# Reshaping a minibinder against alpha-soluble NSF attachment protein

An arginine sits on a loop of alpha-soluble NSF attachment protein from Rhabditida, just beyond an aspartate, so a binder approaching it meets both charges at once. The neighboring helices offer valines, threonines and more basic side chains.

Target sequence: MKTAEIYTDMGRFNMAAKNHCTIAELYENECPDMAQCIAHYQKAADYYKGEESKSSATKCLIKVAQYAAQLEQYRKAIQVFEEIATWEADHPTLKYAAKNHFFQALLCHLCIDVLDTQHALKRYEEISPSFVDTREYKLICDLIACIEEHNQDHFTDTVKAYDKISRLDSWHTALLVKIKRSCGEEEDDLK

Starting binder: MTFQEFLEALFAARRRGNQEEFKRIAEEFIDAEESGGDMGVSEEDYEDFFFLILIFYDDDEDD

Structure prediction before any mutation:
Amino acid sequence: MKTAEIYTDMGRFNMAAKNHCTIAELYENECPDMAQCIAHYQKAADYYKGEESKSSATKCLIKVAQYAAQLEQYRKAIQVFEEIATWEADHPTLKYAAKNHFFQALLCHLCIDVLDTQHALKRYEEISPSFVDTREYKLICDLIACIEEHNQDHFTDTVKAYDKISRLDSWHTALLVKIKRSCGEEEDDLK
Amino acid sequence: MTFQEFLEALFAARRRGNQEEFKRIAEEFIDAEESGGDMGVSEEDYEDFFFLILIFYDDDEDD
Repeated sequence: MKTAEIYTDMGRFNMAAKNHCTIAELYENECPDMAQCIAHYQKAADYYKGEESKSSATKCLIKVAQYAAQLEQYRKAIQVFEEIATWEADHPTLKYAAKNHFFQALLCHLCIDVLDTQHALKRYEEISPSFVDTREYKLICDLIACIEEHNQDHFTDTVKAYDKISRLDSWHTALLVKIKRSCGEEEDDLK
Repeated sequence: MTFQEFLEALFAARRRGNQEEFKRIAEEFIDAEESGGDMGVSEEDYEDFFFLILIFYDDDEDD
């Protein structure tokens, strides 16, 4: 009799996680609402953590971070991306995933502050030394230089060169357009 | 077309590798800017879209 209650509780957490994912996907595809996407993906991740399902929790958290960034909640996005990427960097089979999530975190840092981004690059090198050798690391370094030079043409050429080899999707370009403004509005800021 | 519809069309043409469609969408957007009127698209939206045109454009910028 008590055994059935234990199995019901375990199924309830799994079912709750799946229900929240379904609701989040509805807000993603049918009734677009990023805040609701974040809320339901976060709840699903919490239930998956309770089930000790790291992989399923991580998939939901990636969505949380991506939508948080699109809503300009960059500190939240950074916290989630860095947590995921740091864990992935400690696992050899996840090294490419780690690189991609560090890259997303760095784009969020650039939307906030060049100095924070430079500090993050140093931290990520300490966590995953191989990240320094990636095209994504080089891109971020080059973009910082473009911003400091106030050179929008160089910024555009740099992004174009990266895109020619590794095609940028709408998530990445949405952040890059905001970052480009750091190059182009310095004249108004200096007045 | 709305700004969001232009964005979706641009990315769709890019996914399909349809260079003629990409150029047509880019030209249509630029023509709207040159009309001198704001068709409900902000100056920032115009600059953002133009940036995307430049980074996605095939290596013919010297033409």

All structures and binding changes described here were computed, not measured in a laboratory. Positions up to 63 are the binder's, and higher numbers are the target's.

Initially, the binder's first helix placed Phe11 against Asp169, Ser170 and Thr173, and Arg14 beside Asp163 and Arg167. Its third helix laid Phe51, Leu52, Leu54, Ile55 and Phe56 across the target's helices, while Glu44 and Asp48 met Arg181.

## Phe51Leu/Phe56Val/Glu61Arg

The predicted consequence of Phe51Leu/Phe56Val/Glu61Arg was much weaker binding than the starting design's. Phe51 had rested against Phe155, Thr156, Val159, Val177 and Lys180, and Phe56 against Asp163 and Thr173. Loop residue Glu61 had no lasting partner. The variant could not be placed reliably, so the loss of two large rings was only a plausible cause.

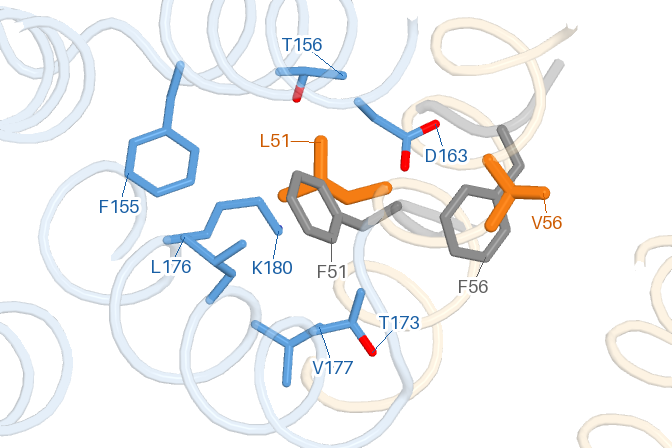
Phe51Leu/Phe56Val laid onto the earlier pose near target Phe155, Asp163, Thr173 and Val177, with old side chains gray, new ones orange and target residues blue. Only one of the repeated predictions is pictured each time, with dashes for its possible hydrogen bonds; the discussion ignores those that don't recur across predictions.

## Leu52Val

Relative to the starting design, Leu52Val made the modelled interaction weaker. Both side chains reached Thr173, but Phe51 lost contact with Val159, and Ile55 with Lys160. Valine is shorter and less suited to helices, and may have altered how the third helix sat.

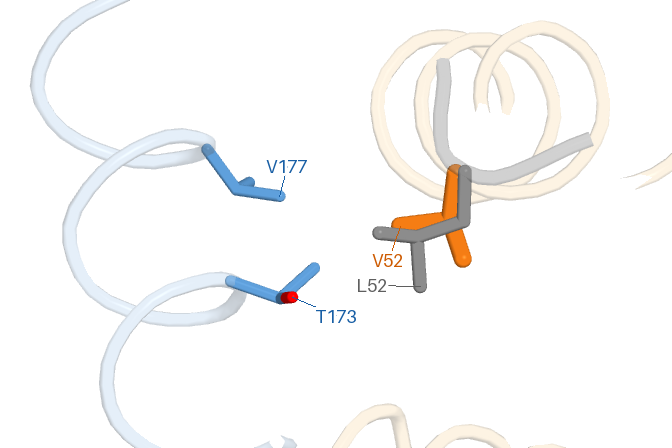
Leu52Val beside target Thr173 and Val177.

## Glu61Trp

What Glu61Trp did to predicted binding was strengthen it. Neither side chain at this loop position touched the target consistently, so the contacts did not explain the gain. This variant became the best design so far.

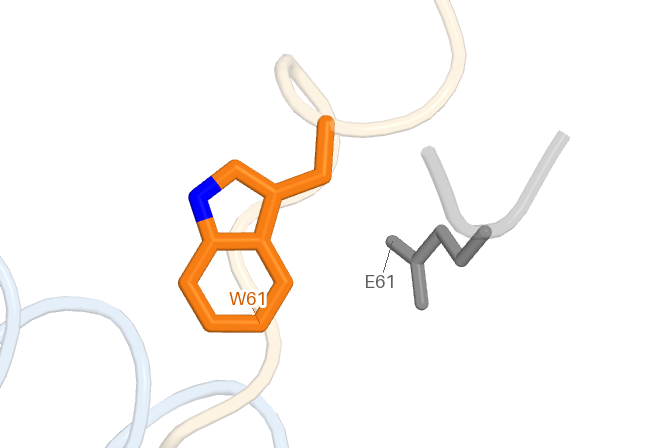
Glu61Trp, with the old binder laid onto the new pose and no target residue close enough to draw.

## Phe11Tyr/Asp48Glu/Leu52Glu

Phe11Tyr/Asp48Glu/Leu52Glu was a large computed regression from the best design so far. Phe11 had lain against Asp169 and Ser170, and Leu52 against Thr173, while Asp48 had touched Val177 and formed a salt bridge with Arg181. No dependable pose emerged. Burying a charge at position 52 could have been costly, but the three effects were inseparable.

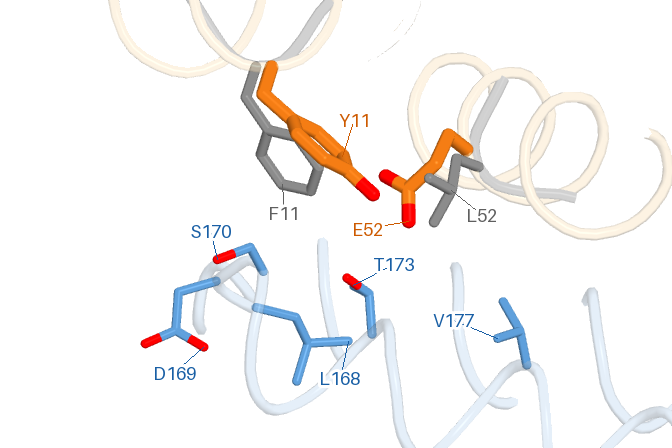
Phe11Tyr/Leu52Glu laid onto the earlier pose near target Asp169, Ser170, Thr173 and Val177.

## Arg14His

Applied to the best design so far, Arg14His was predicted to be roughly neutral, and was not kept. Histidine replaced the salt bridge to Asp163 with a hydrogen bond, still leaning on Arg167 and bonding to its backbone. Elsewhere, Leu54 and Asp59 lost polar links to Lys160. Relief of the repulsion between the two arginines may have offset these losses.

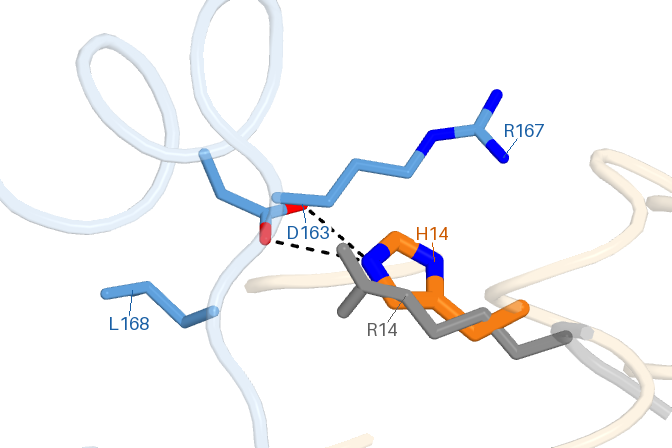
Arg14His beside target Asp163, Arg167 and Leu168.

## Phe56Leu

Phe56Leu resulted in weaker predicted binding. The phenylalanine had pressed against Asp163 and Thr173, whereas leucine only grazed these and Leu168. New contacts elsewhere, including an Asp48 salt bridge to Lys180, apparently did not make up for the ring in this sequence.

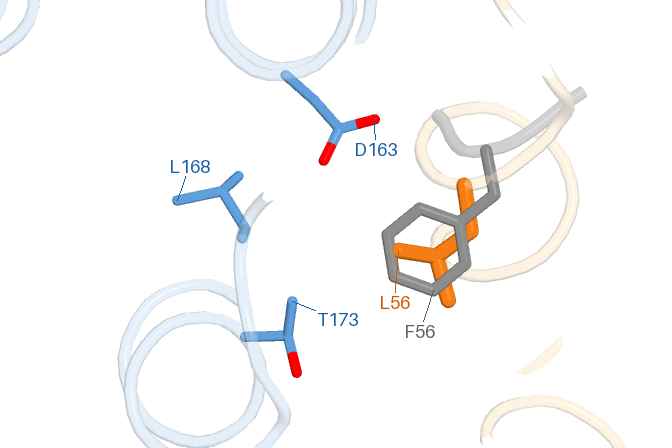
Phe56Leu beside target Asp163, Leu168 and Thr173.

## Phe11Gln

Compared with the best design so far, Phe11Gln made the modelled interaction far weaker. The ring had covered Asp169 and Ser170, while glutamine merely brushed Ser170 and Thr173. Phe51 also lost Val159. A flexible amide probably made a poor substitute for a flat, rigid surface.

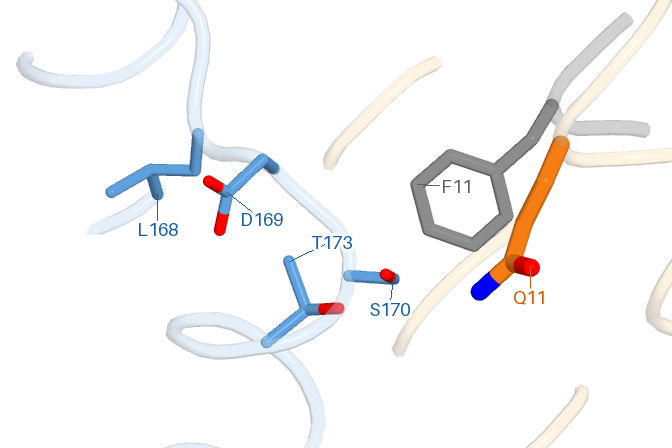
Phe11Gln beside target Asp169, Ser170 and Thr173.

## Ile55Val

Ile55Val left expected binding about as it was, and was not carried forward. Valine kept the contact with Val159 and exchanged Lys160 for Asp163. Both side chains are branched and nonpolar, which may explain the tolerance here.

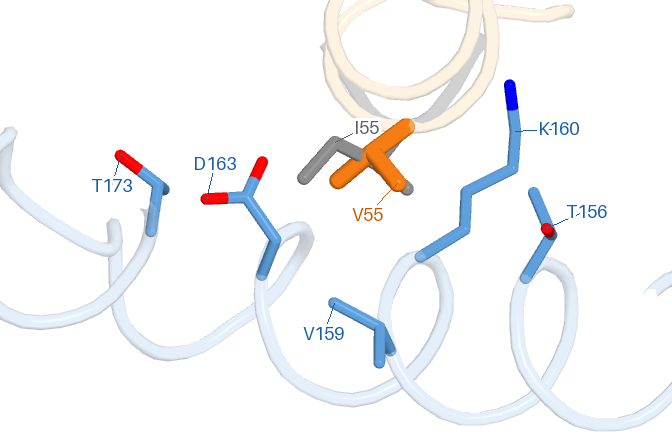
Ile55Val beside target Val159, Lys160 and Asp163.

## Glu8Gln/Phe11His/Arg14His

Glu8Gln/Phe11His/Arg14His, all in the first helix, was a predicted improvement on the best design so far. Position 8 had no regular partner before or after. His11 preserved the ring's contacts with Asp169 and Ser170, adding packing and a hydrogen bond at Thr173. His14 again hydrogen-bonded to Asp163. Elsewhere, Glu47 paired with Arg181, while Phe51 left Phe155 and Thr156.

Arg14His alone had been neutral, making His11's polar ring an attractive explanation, though no variant isolated it. All three replacements were carried forward with Trp61.

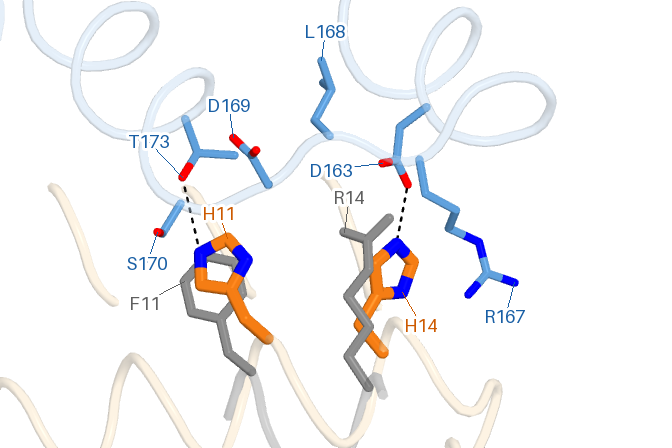
Phe11His/Arg14His beside target Asp163, Arg167, Ser170 and Thr173.

## Glu44Val/Asp48Ser/Ile55Ala

Applied to the new best design, Glu44Val/Asp48Ser/Ile55Ala strongly disfavored predicted binding. Glu44 and Asp48 had both engaged Arg181, and Ile55 had met Val159 and Lys160. The variant's placement was too uncertain to interpret. Removing two acids near an arginine and shrinking a hydrophobic side chain could each have contributed.

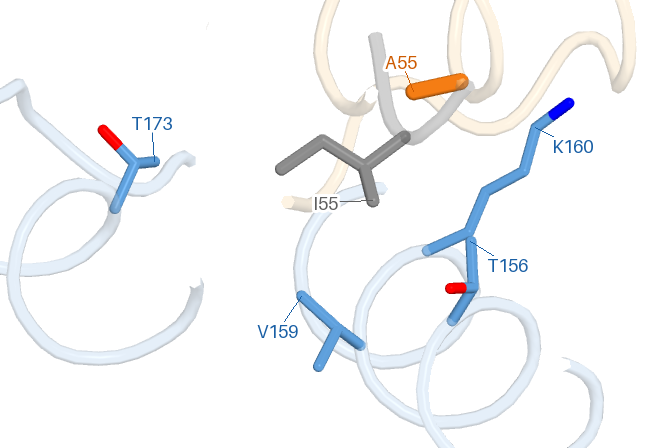
Ile55Ala laid onto the earlier pose near target Thr156, Val159 and Lys160.

## His14Asp/Arg15Leu/Leu54Ala

The computed consequence of His14Asp/Arg15Leu/Leu54Ala was greatly weakened binding. Asp14 gained a salt bridge to Arg167 but lost histidine's hydrogen bonds and brought negative charge close to Asp163. Leu15 met Arg167 more fully than Arg15 had, while Ala54 only skimmed Thr156, where leucine had packed. Repulsion and lost packing were both plausible causes.

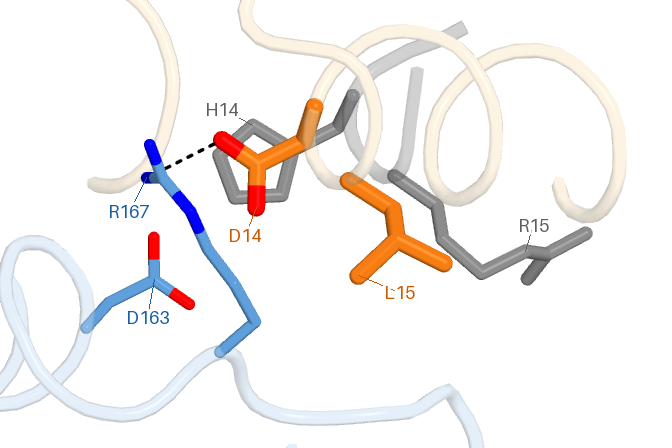
His14Asp/Arg15Leu beside target Asp163 and Arg167.

## Asp31Arg/Ile55Val/Asp59Pro

Relative to the best design so far, Asp31Arg/Ile55Val/Asp59Pro made the predicted interaction much weaker. Val55 touched Val159 and Asp163, as it had when tolerated alone. Position 31 in the second helix and loop position 59 had no persistent target partners in either design. The contacts left this result unexplained, although altered charge or proline's rigidity might have mattered.

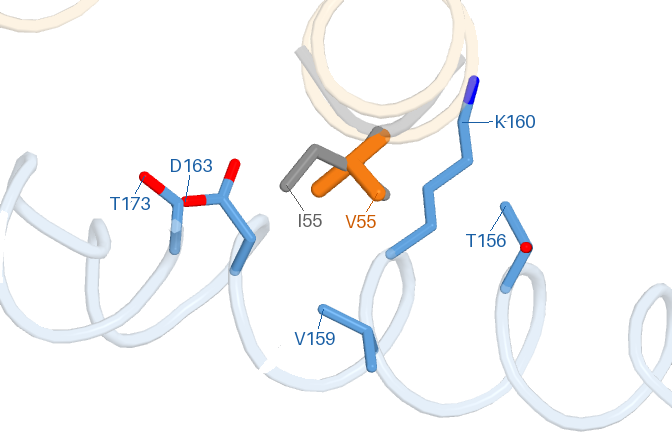
Ile55Val among target Thr156, Val159, Lys160 and Asp163.

## His11Ile

What His11Ile did to modelled binding was weaken it sharply. Isoleucine retained only Ser170, giving up Asp169 and Thr173, hydrogen bond included. Together with Phe11Gln, this suggested that ring shape mattered here, since neither polarity nor hydrophobicity alone sufficed.

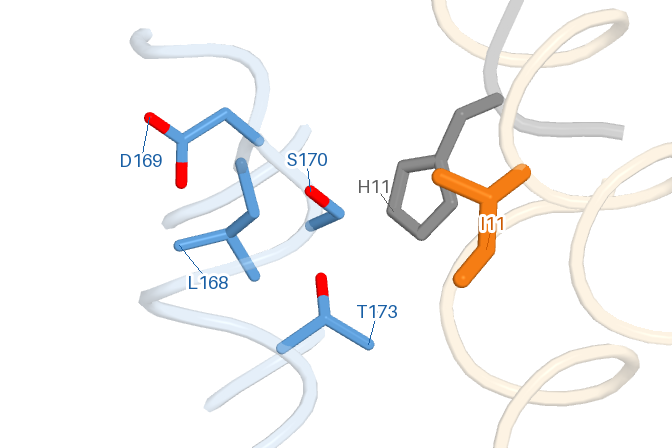
His11Ile beside target Asp169, Ser170 and Thr173.

## Phe56Leu alongside His11 and His14

Phe56Leu was this time a computed improvement on the best design so far, and was kept. Leucine again traded the ring's packing for glancing contacts with Asp163, Leu168 and Thr173. Phe51, however, regained Phe155 and Thr156, and Glu44 took over Glu47's salt bridge to Arg181, although His11 lost some packing.

With the first helix changed, the smaller side chain may have let the third helix settle differently. A replacement's effect can reverse when the surrounding sequence changes.

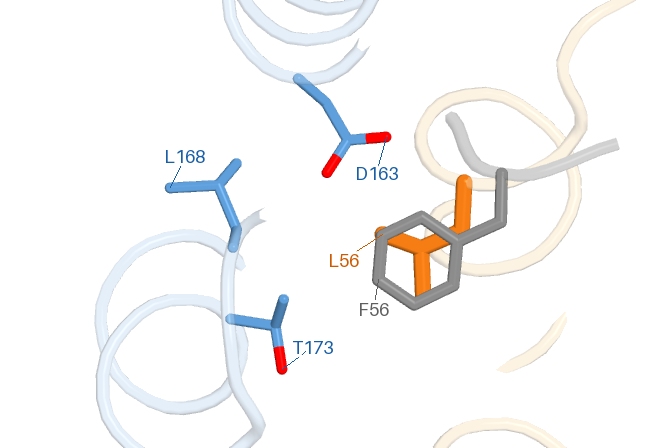
Phe56Leu near target Asp163, Leu168 and Thr173.

## His14Arg

Applied to the design carrying Leu56, His14Arg disfavored predicted binding. Histidine had hydrogen-bonded to both Asp163 and Arg167. Arginine restored the salt bridge to Asp163 but put positive charge beside Arg167, and Leu52 lost Thr173. Since the two residues had earlier performed alike, the balance of attraction and repulsion probably depended on their surroundings.

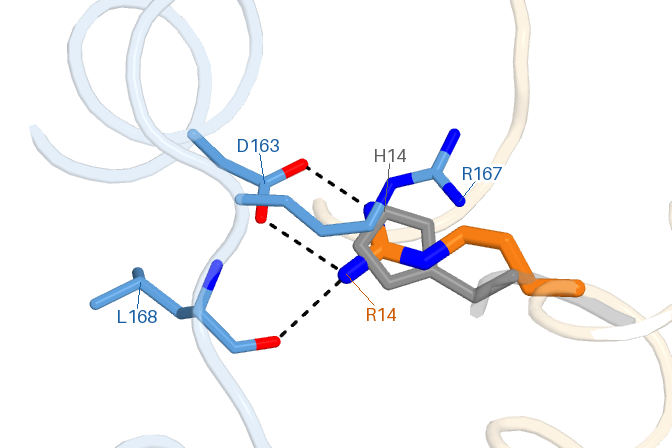
His14Arg beside target Asp163, Arg167 and Leu168.

## Asp48Glu/Phe51Leu/Ile55Met

Asp48Glu/Phe51Leu/Ile55Met led to much weaker expected binding. Glu48 kept its charge but lost the salt bridge to Arg181. Leu51 held Val177 and Lys180 without reaching Phe155, Thr156 or Leu176, and Met55 kept Val159 but lost Thr156. These conservative replacements seemed to erode the fit together, with no single one demonstrably responsible.

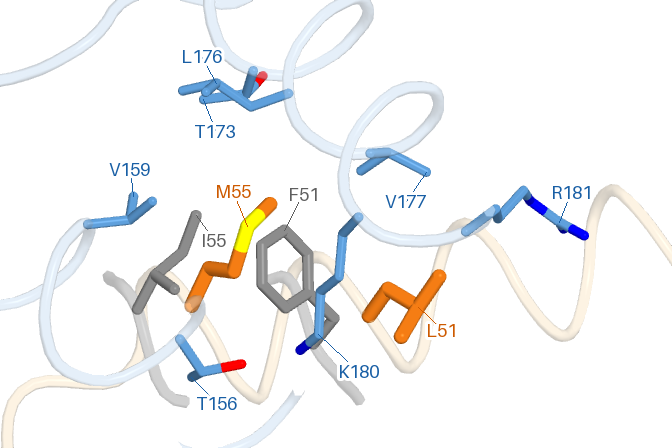
Phe51Leu/Ile55Met near target Thr156, Val159, Leu176, Val177 and Lys180.

## What this target wants from a binder

The best design overall carried Glu8Gln/Phe11His/Arg14His/Phe56Leu/Glu61Trp. It was predicted to bind far better than the start, with a confidently modelled interface.

Final sequence: MTFQEFLQALHAAHRRGNQEEFKRIAEEFIDAEESGGDMGVSEEDYEDFFFLILILYDDDWDD

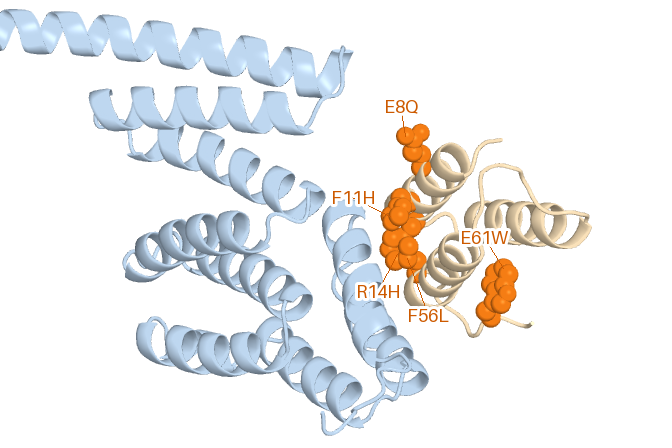
The final complex, with the target pale blue, the binder pale orange and side chains that differ from the start as orange spheres.

On the binder's first helix, the predictions favored a ring at position 11, where histidine could also hydrogen-bond to Thr173. At position 14 they favored histidine, which can link Asp163 and Arg167 without repelling either.

Along the third helix, they favored Glu44 and Asp48 facing Arg181, a broad aromatic Phe51 spanning the target's helices, and nonpolar Leu52, Leu54 and Ile55 covering its threonines and valines. Of these, only positions 52 and 55 were varied alone, and valine was tolerated only at 55. Leu56 helped only after other replacements, and Trp61 helped for no visible reason.

The predictions argued against glutamine or isoleucine at position 11 and valine at 52. Less certainly, because the evidence came from combined replacements, they also discouraged acids at 14 or 52, smaller side chains at 51 or 54, alanine at 55, and disturbing the acids that faced Arg181.